# Mutating a nanobody against an XRE family transcriptional regulator

The surface that this nanobody covers is built mostly from helices, with a few loop residues alongside, and it mixes nonpolar, polar and charged side chains. It belongs to an XRE family transcriptional regulator from Eubacteriales, and the sequence used here may be a single domain of that protein.

Target sequence: MKKAKSTGELTNAIIQTTDIKGYISDNDKEFIHKPFHTILMDIIVEKDLDNKDVIEKSSLNRVYFYHLLSGKRKPSRNKVIQLAFGLGLDLDETQQLLKISRMKELYSKLKRDAIIIYAISNKMSLVEAEILLEEEDAEIICT

Starting nanobody sequence: EVQLVESGGGVVQPGGSLRLSCVASRIFDDDNLMAWYRQTPGNQRDWLATIDDDGDTSYADSVKGRFTVSRDNAKNTVYLQMNSLRPEDTALYYCRDWMDSYWGQGTLVTVSS

Predicted structure:
């Protein structure tokens, strides 16, 4: 039942330390070491997803999708959001993927993001989310 | 329907080398992406290396400099050359063809003194 240290615990330890080099050495395993393409591969494997289905549901170009898997390309924020739909991620998983990708998380006080949060939380397709965005005069995801 | 057959596993001493092979039943094409994974009991499969259709490779930090992935498209085969093996490299090794989402049955590598 022992859990990894929370982000808050790590932040407090960083604030408190007088020896940042010692902290870094002692806490190396807590740092994120995985590149985006390995995280994407891990999700597909863990959820036992079919690549053709992921491509279709994310509305990504097939060649582009393989370049994301190989690490030749890094996605934009909109592409990470498309992947969230294609991978069938819930909101927590989507926010984590955005964070790891160094993208702004979806923020409920921004209308466009609120619509996307709603769509993901209600298990809507990307197509359905795009329709809702367009109805509310918000920028669509697939441009 | 696509079959992947890994081979080349065995028992080796620390510091030793092994070369794994993965033979596919279908011809590799322009968008082929092959990867090697390993798994210890009770854990998820860990990614090790990837090779794409252009021959570009990438590696996990834990194996970079020790493992080399290569391919022979004429034989529909991908290789994993493993050098400087350590006891923590003991695992069941799998290849994956990202076109067909299939795994091979795995080949066991044991590194023990």
């Amino acid at each position: 039942m022992k859990k990894a240290k929370s982000t808050g615990e790590l932040t407090n330890a960083i604030i408190q330390t007088t020896d940042i080099k010692g902290y870094i050495s002692d806490n190396d395993k807590e740092f994120i070491h995985k590149p985006f393409h390995t995280i994407l591969m891990d999700i597909i494997v863990e959820k036992d997803l079919d690549n053709k289905d992921v491509i279709e549901k994310s509305s990504l170009n097939r060649v582009y999708f393989y370049h994301l898997l190989s690490g030749k390309r890094k996605p934009s924020r909109n592409k990470v959001i498309q992947l969230a739909f294609g991978l069938g991620l819930d909101l927590d998983e989507t926010q984590q993927l955005l964070k790891i990708s160094r993208m702004k998380e979806l923020y409920s006080k921004l209308k466009r993001d609120a619509i996307i949060i709603y769509a993901i939380s209600n298990k809507m397709s990307l197509v359905e989310a795009e329709i809702l965005l367009e109805e509310e005069d918000a920028e669509i995801i697939c441009t | 329907e696509v079959q992947l057959v890994e081979s080349g596993g065995g028992v080796v001493q620390p510091g030793g080398s092994l070369r794994l092979s993965c033979v596919a039943s279908r011809i590799f094409d322009d968008d082929n992406l092959m990867a090697w994974y390993r798994q210890t009991p009770g854990n998820q499969r860990d990614w090790l290396a990837t090779i794409d259709d252009d021959g570009d490779t990438s590696y996990a930090d834990s194996v970079k400099g020790r493992f080399t992935v290569s391919r022979d498209n004429a034989k529909n085969t991908v290789y994993l050359q493993m050098n400087s093996l350590r006891p923590e490299d003991t695992a069941l090794y799998y290849c994956r063809d990202w076109m067909d989402s299939y795994w091979g049955q795995g080949t066991l590598v044991t590194v023990s003194s």

Residues are numbered sequentially along each chain, not by an antibody scheme. All structures and effects on binding are computed, not measured.

Each mutant is made from, and compared with, the best design so far, called the reference. The first reference is the starting nanobody, which cannot be placed reliably on the target, so its contacts are unknown.

## Arg96Ile

Arg96 lies in the binder's third complementarity-determining region (CDR3) and has no assignable partner. Isoleucine replaces its long, positive side chain with a shorter, nonpolar one. The mutation is predicted to be harmless but brings no gain, and the reference stays. The placement remains uncertain, so contacts offer no explanation.

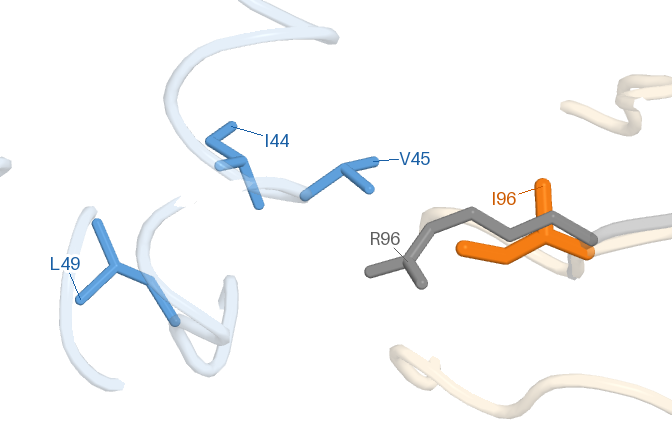
Arg96Ile, with the old side chain in gray, the new one in orange, and target residues Ile44, Val45 and Leu49 in blue. Throughout, dashed lines are the polar contacts of just the one model drawn; only those that persist from model to model count as bonds in the text.

## Met99Glu

Glutamate puts a negative charge in place of Met99, a flexible, nonpolar CDR3 residue whose contacts are unresolved. This mutant performs about as well as the reference in silico and is not kept. Glu99 forms a salt bridge with target Arg62, which suggests that a plausible charge pair need not improve the interface as a whole.

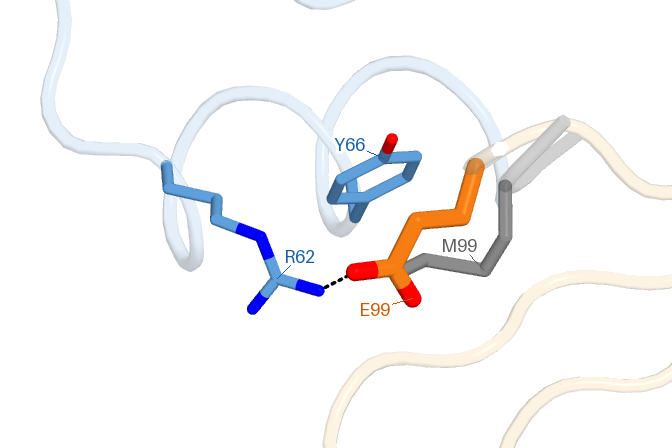
Met99Glu beside target Arg62 and Tyr66.

## Asp56Thr

In CDR2, Asp56 has no established contact, and threonine exchanges its charge for a hydroxyl and a methyl group. The change is predicted to be tolerated, without benefit, and is set aside. The mutant's position on the target is still unclear.

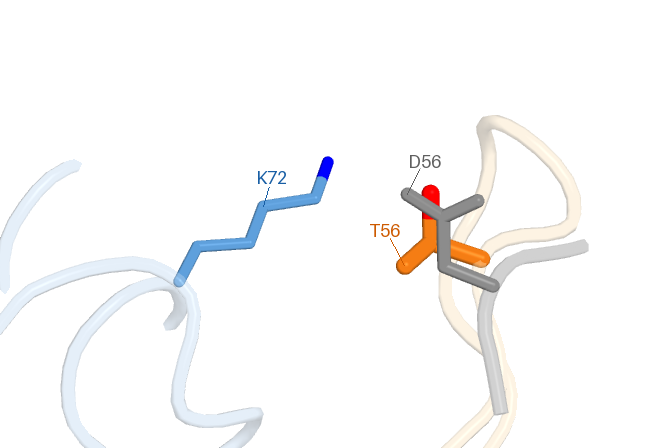
Asp56Thr with target Lys72.

## Asp54Glu

Asp54, another CDR2 residue with unknown partners, keeps its charge as glutamate but reaches one methylene group farther. Predicted binding is essentially unchanged, and the reference stands. Without a dependable placement, there is no telling what the longer side chain meets.

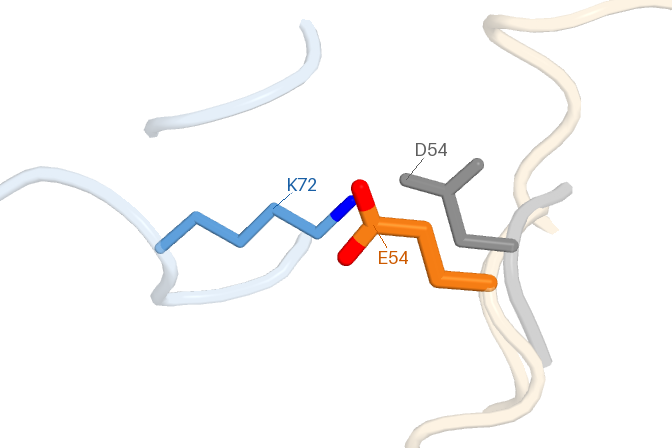
Asp54Glu with target Lys72.

## Asp52Glu

The same lengthening is applied to Asp52 in CDR2, whose contacts are likewise undefined. The mutant underperforms in silico and is discarded. Position 52 may have less room to spare than position 54, but the modelled complex is too uncertain to confirm this.

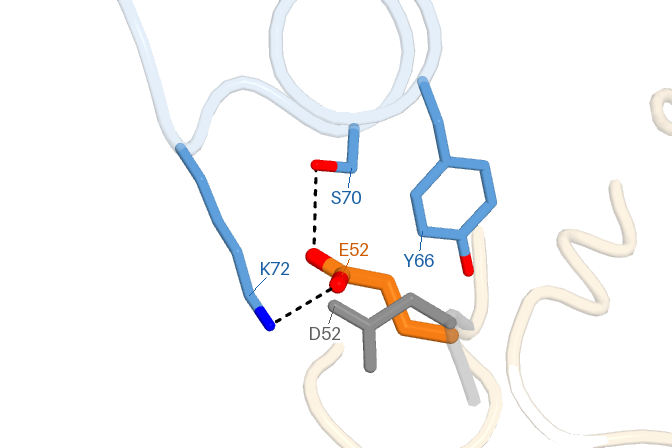
Asp52Glu alongside target Tyr66, Ser70 and Lys72.

## Ser101Tyr

Ser101 is a small polar CDR3 residue with no identified partner. Tyrosine also carries a hydroxyl, but at the far end of a bulky ring. The mutation is predicted to impair binding, so serine stays. Crowding is a possible cause, though no reliable contacts are available to show it.

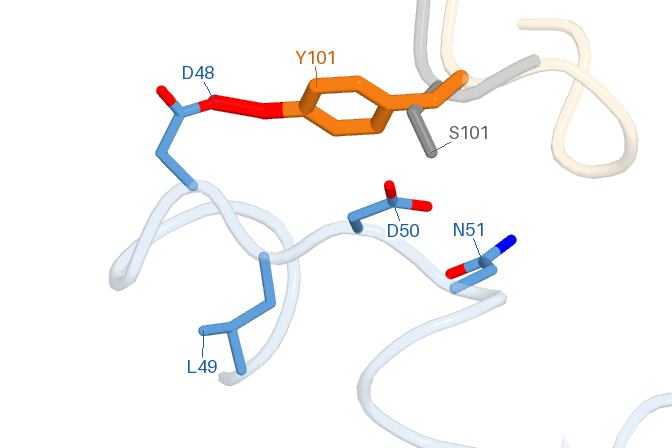
Ser101Tyr near target Asp48, Leu49, Asp50 and Asn51.

## Asp56Gly

Glycine removes the side chain of binder Asp56, which still has no known partner, and gives the CDR2 backbone more freedom. The predicted effect is neutral, and the reference is retained. Gly56 makes no consistent contact with the target. Together with the threonine mutant, this suggests that the starting design depends little on this side chain.

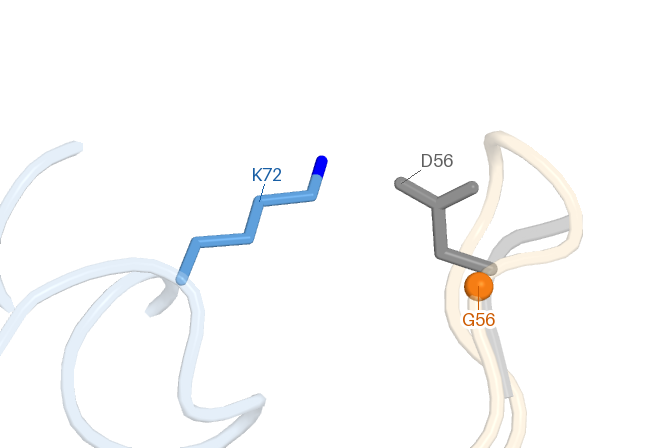
Asp56Gly with target Lys72.

## Leu33Trp

Leu33 in CDR1, whose contacts cannot be assigned, becomes the much larger tryptophan. The substitution is predicted to be harmful and is dropped. The mutant has no well-defined position on the target, so a poor fit of the indole ring is only a guess.

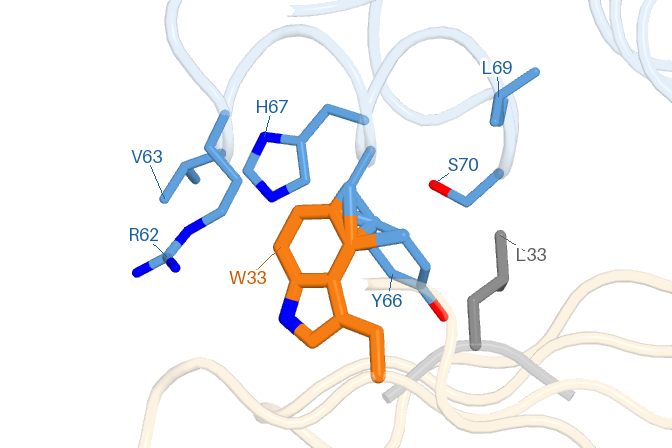
Leu33Trp among target residues including Val63, Tyr66, Leu69 and Ser70.

## Asp31Leu

Asp31, also in CDR1 and without a defined partner, is exchanged for leucine, which is similarly branched but nonpolar. The mutation is predicted to improve binding, and this mutant becomes the reference.

Leu31 rests against target Val63, and contacts can now be read elsewhere in the interface. A carboxylate is costly to strip of water beside a valine, whereas leucine suits such a neighbor. That match plausibly helps a poorly anchored nanobody settle into one orientation.

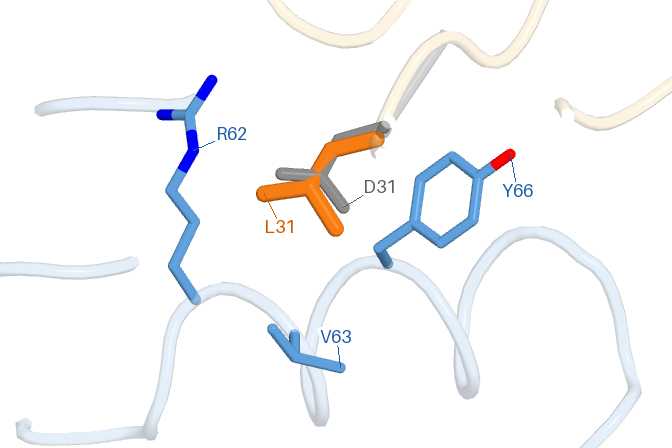
Asp31Leu beside target Arg62, Val63 and Tyr66.

## Asn32Ser

In the new reference, Asn32 of CDR1 makes a backbone hydrogen bond to target Tyr66. Shortening it to serine is predicted to be harmless, with no advantage that would change the reference. Ser32 has no persistent target contact, so the hydrogen bond appears dispensable.

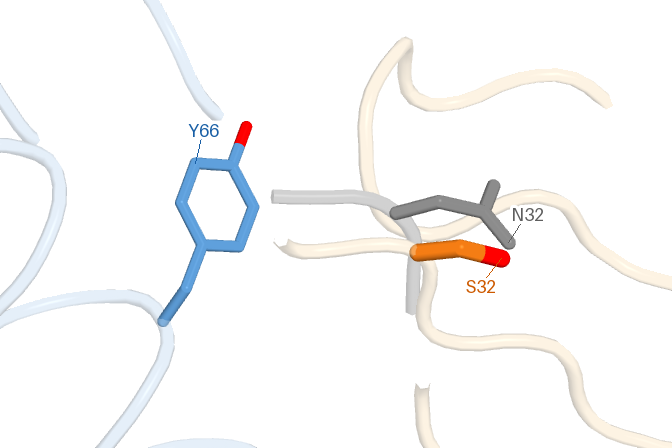
Asn32Ser with target Tyr66.

## Leu33Thr

Binder Leu33 now lies against target Tyr66, Leu69 and Ser70. Threonine is shorter, more polar and branched closer to the backbone. This mutation is predicted to be severely damaging and is rejected. The nanobody can no longer be placed reliably, probably because threonine cannot cover the largely nonpolar patch that leucine occupies.

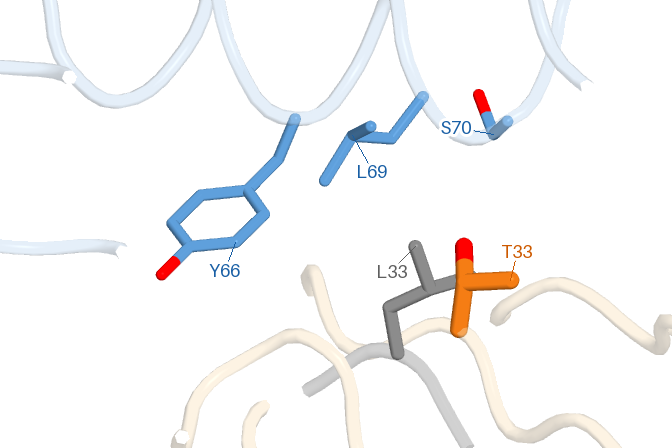
Leu33Thr alongside target Tyr66, Leu69 and Ser70.

## Leu33Trp revisited

Tryptophan again replaces binder Leu33, this time in a reference where the leucine touches target Tyr66, Leu69 and Ser70. The mutant underperforms by a wide margin in silico, and leucine is retained. Here too the defined placement is lost. Since a smaller and a larger residue both fare badly, the site seems to select for shape, and added nonpolar bulk is no substitute.

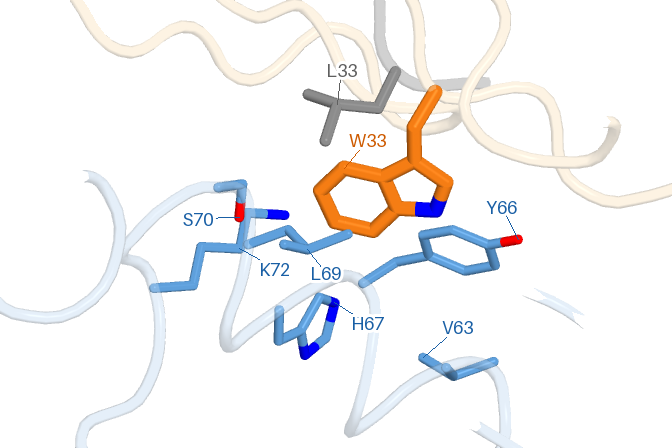
Leu33Trp among target residues including Tyr66, His67, Leu69, Ser70 and Lys72.

## Ser58Trp

Ser58 in CDR2 only grazes target His37, and tryptophan offers far more surface. The mutant comes out roughly level with the reference in silico and is not adopted. Trp58 does spread across target His37, Ser70 and Lys72. These neighbors are polar, so covering them with a large ring may yield little net benefit.

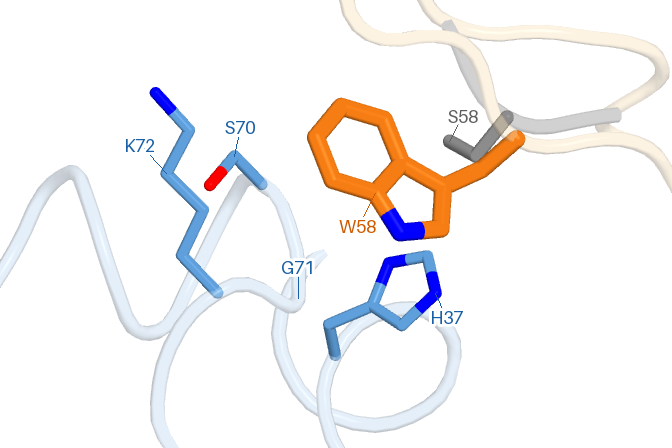
Ser58Trp near target His37, Ser70, Gly71 and Lys72.

## Ser58Thr

Threonine adds just a methyl group to binder Ser58, at its glancing contact with target His37. The change is predicted to be tolerated but not helpful, so serine remains. Thr58 lightly brushes target His37 and Ser70. Similar results for such different sizes suggest that this position contributes little.

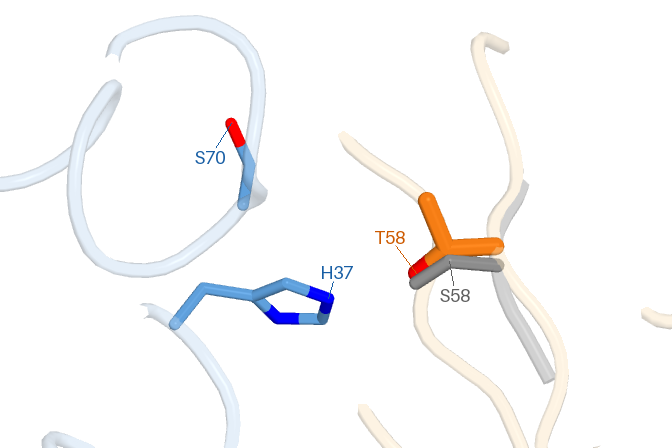
Ser58Thr with target His37 and Ser70.

## Trp98Phe

Trp98 in CDR3 contacts target Met41, Ile44, Val45, Asn51 and Leu69, and makes a backbone hydrogen bond to Asn51. Phenylalanine is also aromatic, but smaller and without a ring nitrogen. The mutation is predicted to be highly advantageous, and the reference becomes Asp31Leu+Trp98Phe.

Phe98 keeps the nonpolar partners and the backbone hydrogen bond, giving up only the packing against target Asn51. Next to it, binder Met99 gains a contact with target Phe65. A reasonable inference is that the smaller ring fits this hydrophobic patch more comfortably and lets the neighboring part of CDR3 sit closer.

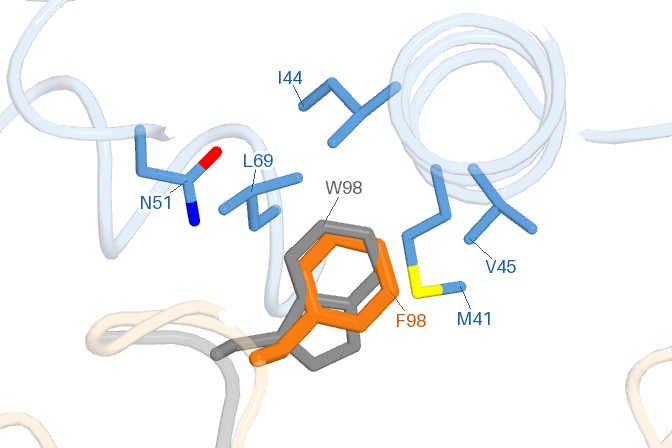
Trp98Phe among target Met41, Ile44, Val45, Asn51 and Leu69.

## Met99Val

Binder Met99 now lies along target Arg62, Phe65 and Tyr66. Valine preserves its nonpolar character in a short, branched form. The substitution is predicted to impair binding greatly and is not carried forward.

Val99 makes a backbone hydrogen bond to target Tyr66 but loses methionine's packing. CDR2 is affected too: Asp53 loses its hydrogen bonding to target Tyr66 and gains a salt bridge with target Lys72, while binder Asp56 loses its own bridge to that lysine. Valine probably lacks the reach needed here, and the interface shifts as a result. The longer glutamate reaches Arg62 and is tolerated, although only the poorly placed starting design was tested with it.

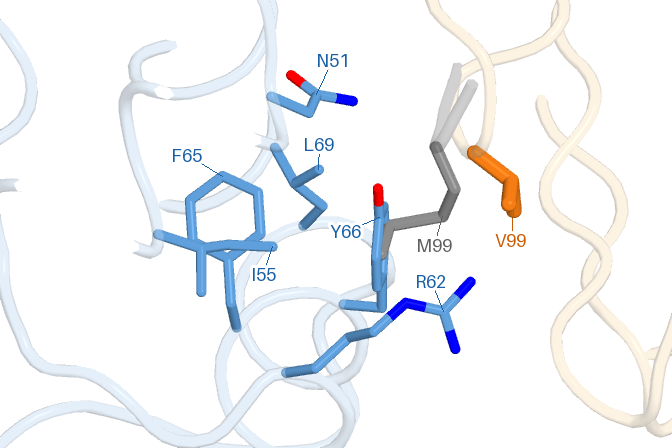
Met99Val among target residues including Arg62, Phe65 and Tyr66.

## Leu31Asp

Binder Leu31 touches target Val63 and Tyr66 in the current reference. Restoring the original aspartate, with Phe98 now present, is predicted to be harmless, and with nothing gained the reference keeps leucine.

Asp31 holds the contact with Tyr66 but loses Val63. The contacts alone do not explain why leucine's earlier advantage disappears. Perhaps Phe98 anchors the nanobody well enough that it no longer relies on this help, since the value of a mutation can depend on its background.

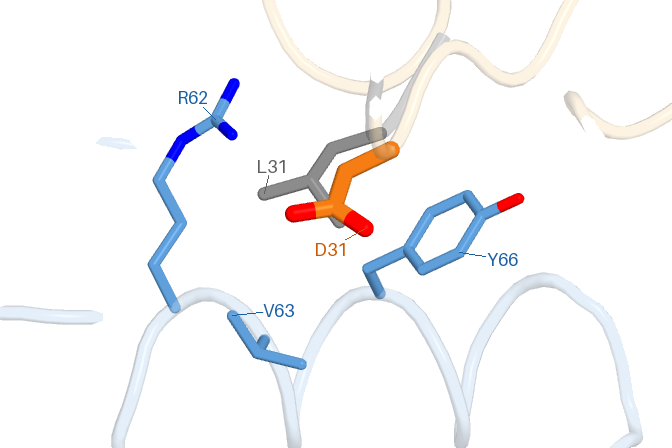
Leu31Asp beside target Arg62, Val63 and Tyr66.

## Leu31Tyr

Tyrosine replaces binder Leu31, bringing an aromatic ring and a hydroxyl to its place against target Val63 and Tyr66. The mutant outperforms the reference in silico and takes over that role.

Tyr31 touches the same target residues as leucine. Nearby, binder Asp52 gains packing against target Tyr66, while binder Asp53 loses a hydrogen bond to that residue but keeps its backbone bond. The broad, flat ring may cover Val63 and Tyr66 better than either leucine or aspartate, although the adjustment in CDR2 could also contribute.

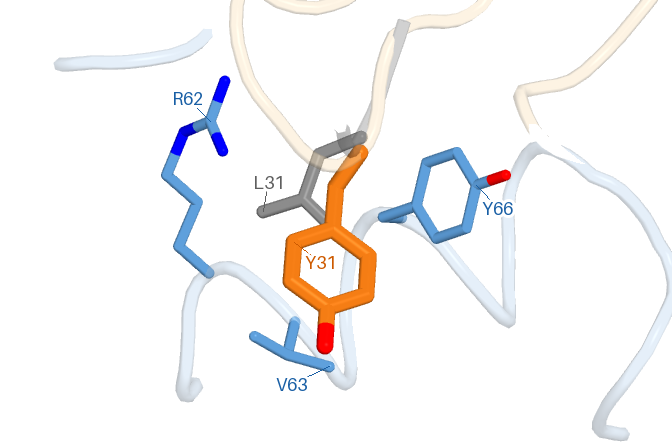
Leu31Tyr beside target Arg62, Val63 and Tyr66.

## The resulting design and its interface

The best design overall is Asp31Tyr+Trp98Phe, named relative to the starting sequence. It far outperforms the starting nanobody in silico, and its interface is predicted with confidence.

Final nanobody sequence: EVQLVESGGGVVQPGGSLRLSCVASRIFDDYNLMAWYRQTPGNQRDWLATIDDDGDTSYADSVKGRFTVSRDNAKNTVYLQMNSLRPEDTALYYCRDFMDSYWGQGTLVTVSS

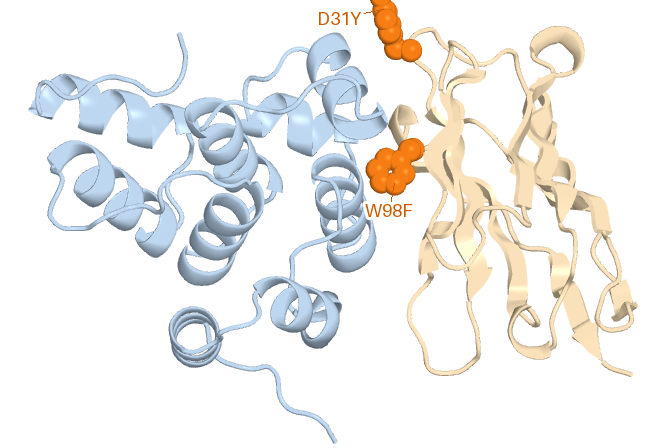
The whole final complex, with the target in pale blue, the binder in pale orange and the side chains of Asp31Tyr+Trp98Phe as orange spheres.

The predictions favor a binder that meets the target's helices with nonpolar side chains of well-matched size. At binder position 98, phenylalanine is preferred to tryptophan against target Met41, Ile44, Val45 and Leu69. Position 33 favors leucine against target Leu69 and Ser70, and position 99 favors the long, flexible methionine along target Arg62, Phe65 and Tyr66. At position 31, tyrosine is the best tested partner for target Val63 and Tyr66.

Other binder residues extend this surface in the model. Framework Tyr37 and Trp103 join Arg96 against target Val45, while binder Trp47 and Thr50 meet target Met41. Around them lie polar contacts: binder Asp52, Asp54 and Asp56 form salt bridges with target Lys72, binder Asp100 pairs with target Arg62, and binder Ser101 hydrogen bonds to the backbone of target Asn51. The importance of these residues is less certain, because they are either untested or mutated only in the starting design.

The predictions argue most strongly against threonine or tryptophan at binder position 33 and valine at position 99. On the evidence of the starting design, they also disfavor lengthening Asp52 to glutamate or enlarging Ser101 to tyrosine. Extra bulk at position 58 adds contact without predicted benefit, so what they favor is a close fit on the nonpolar patches more than a larger footprint.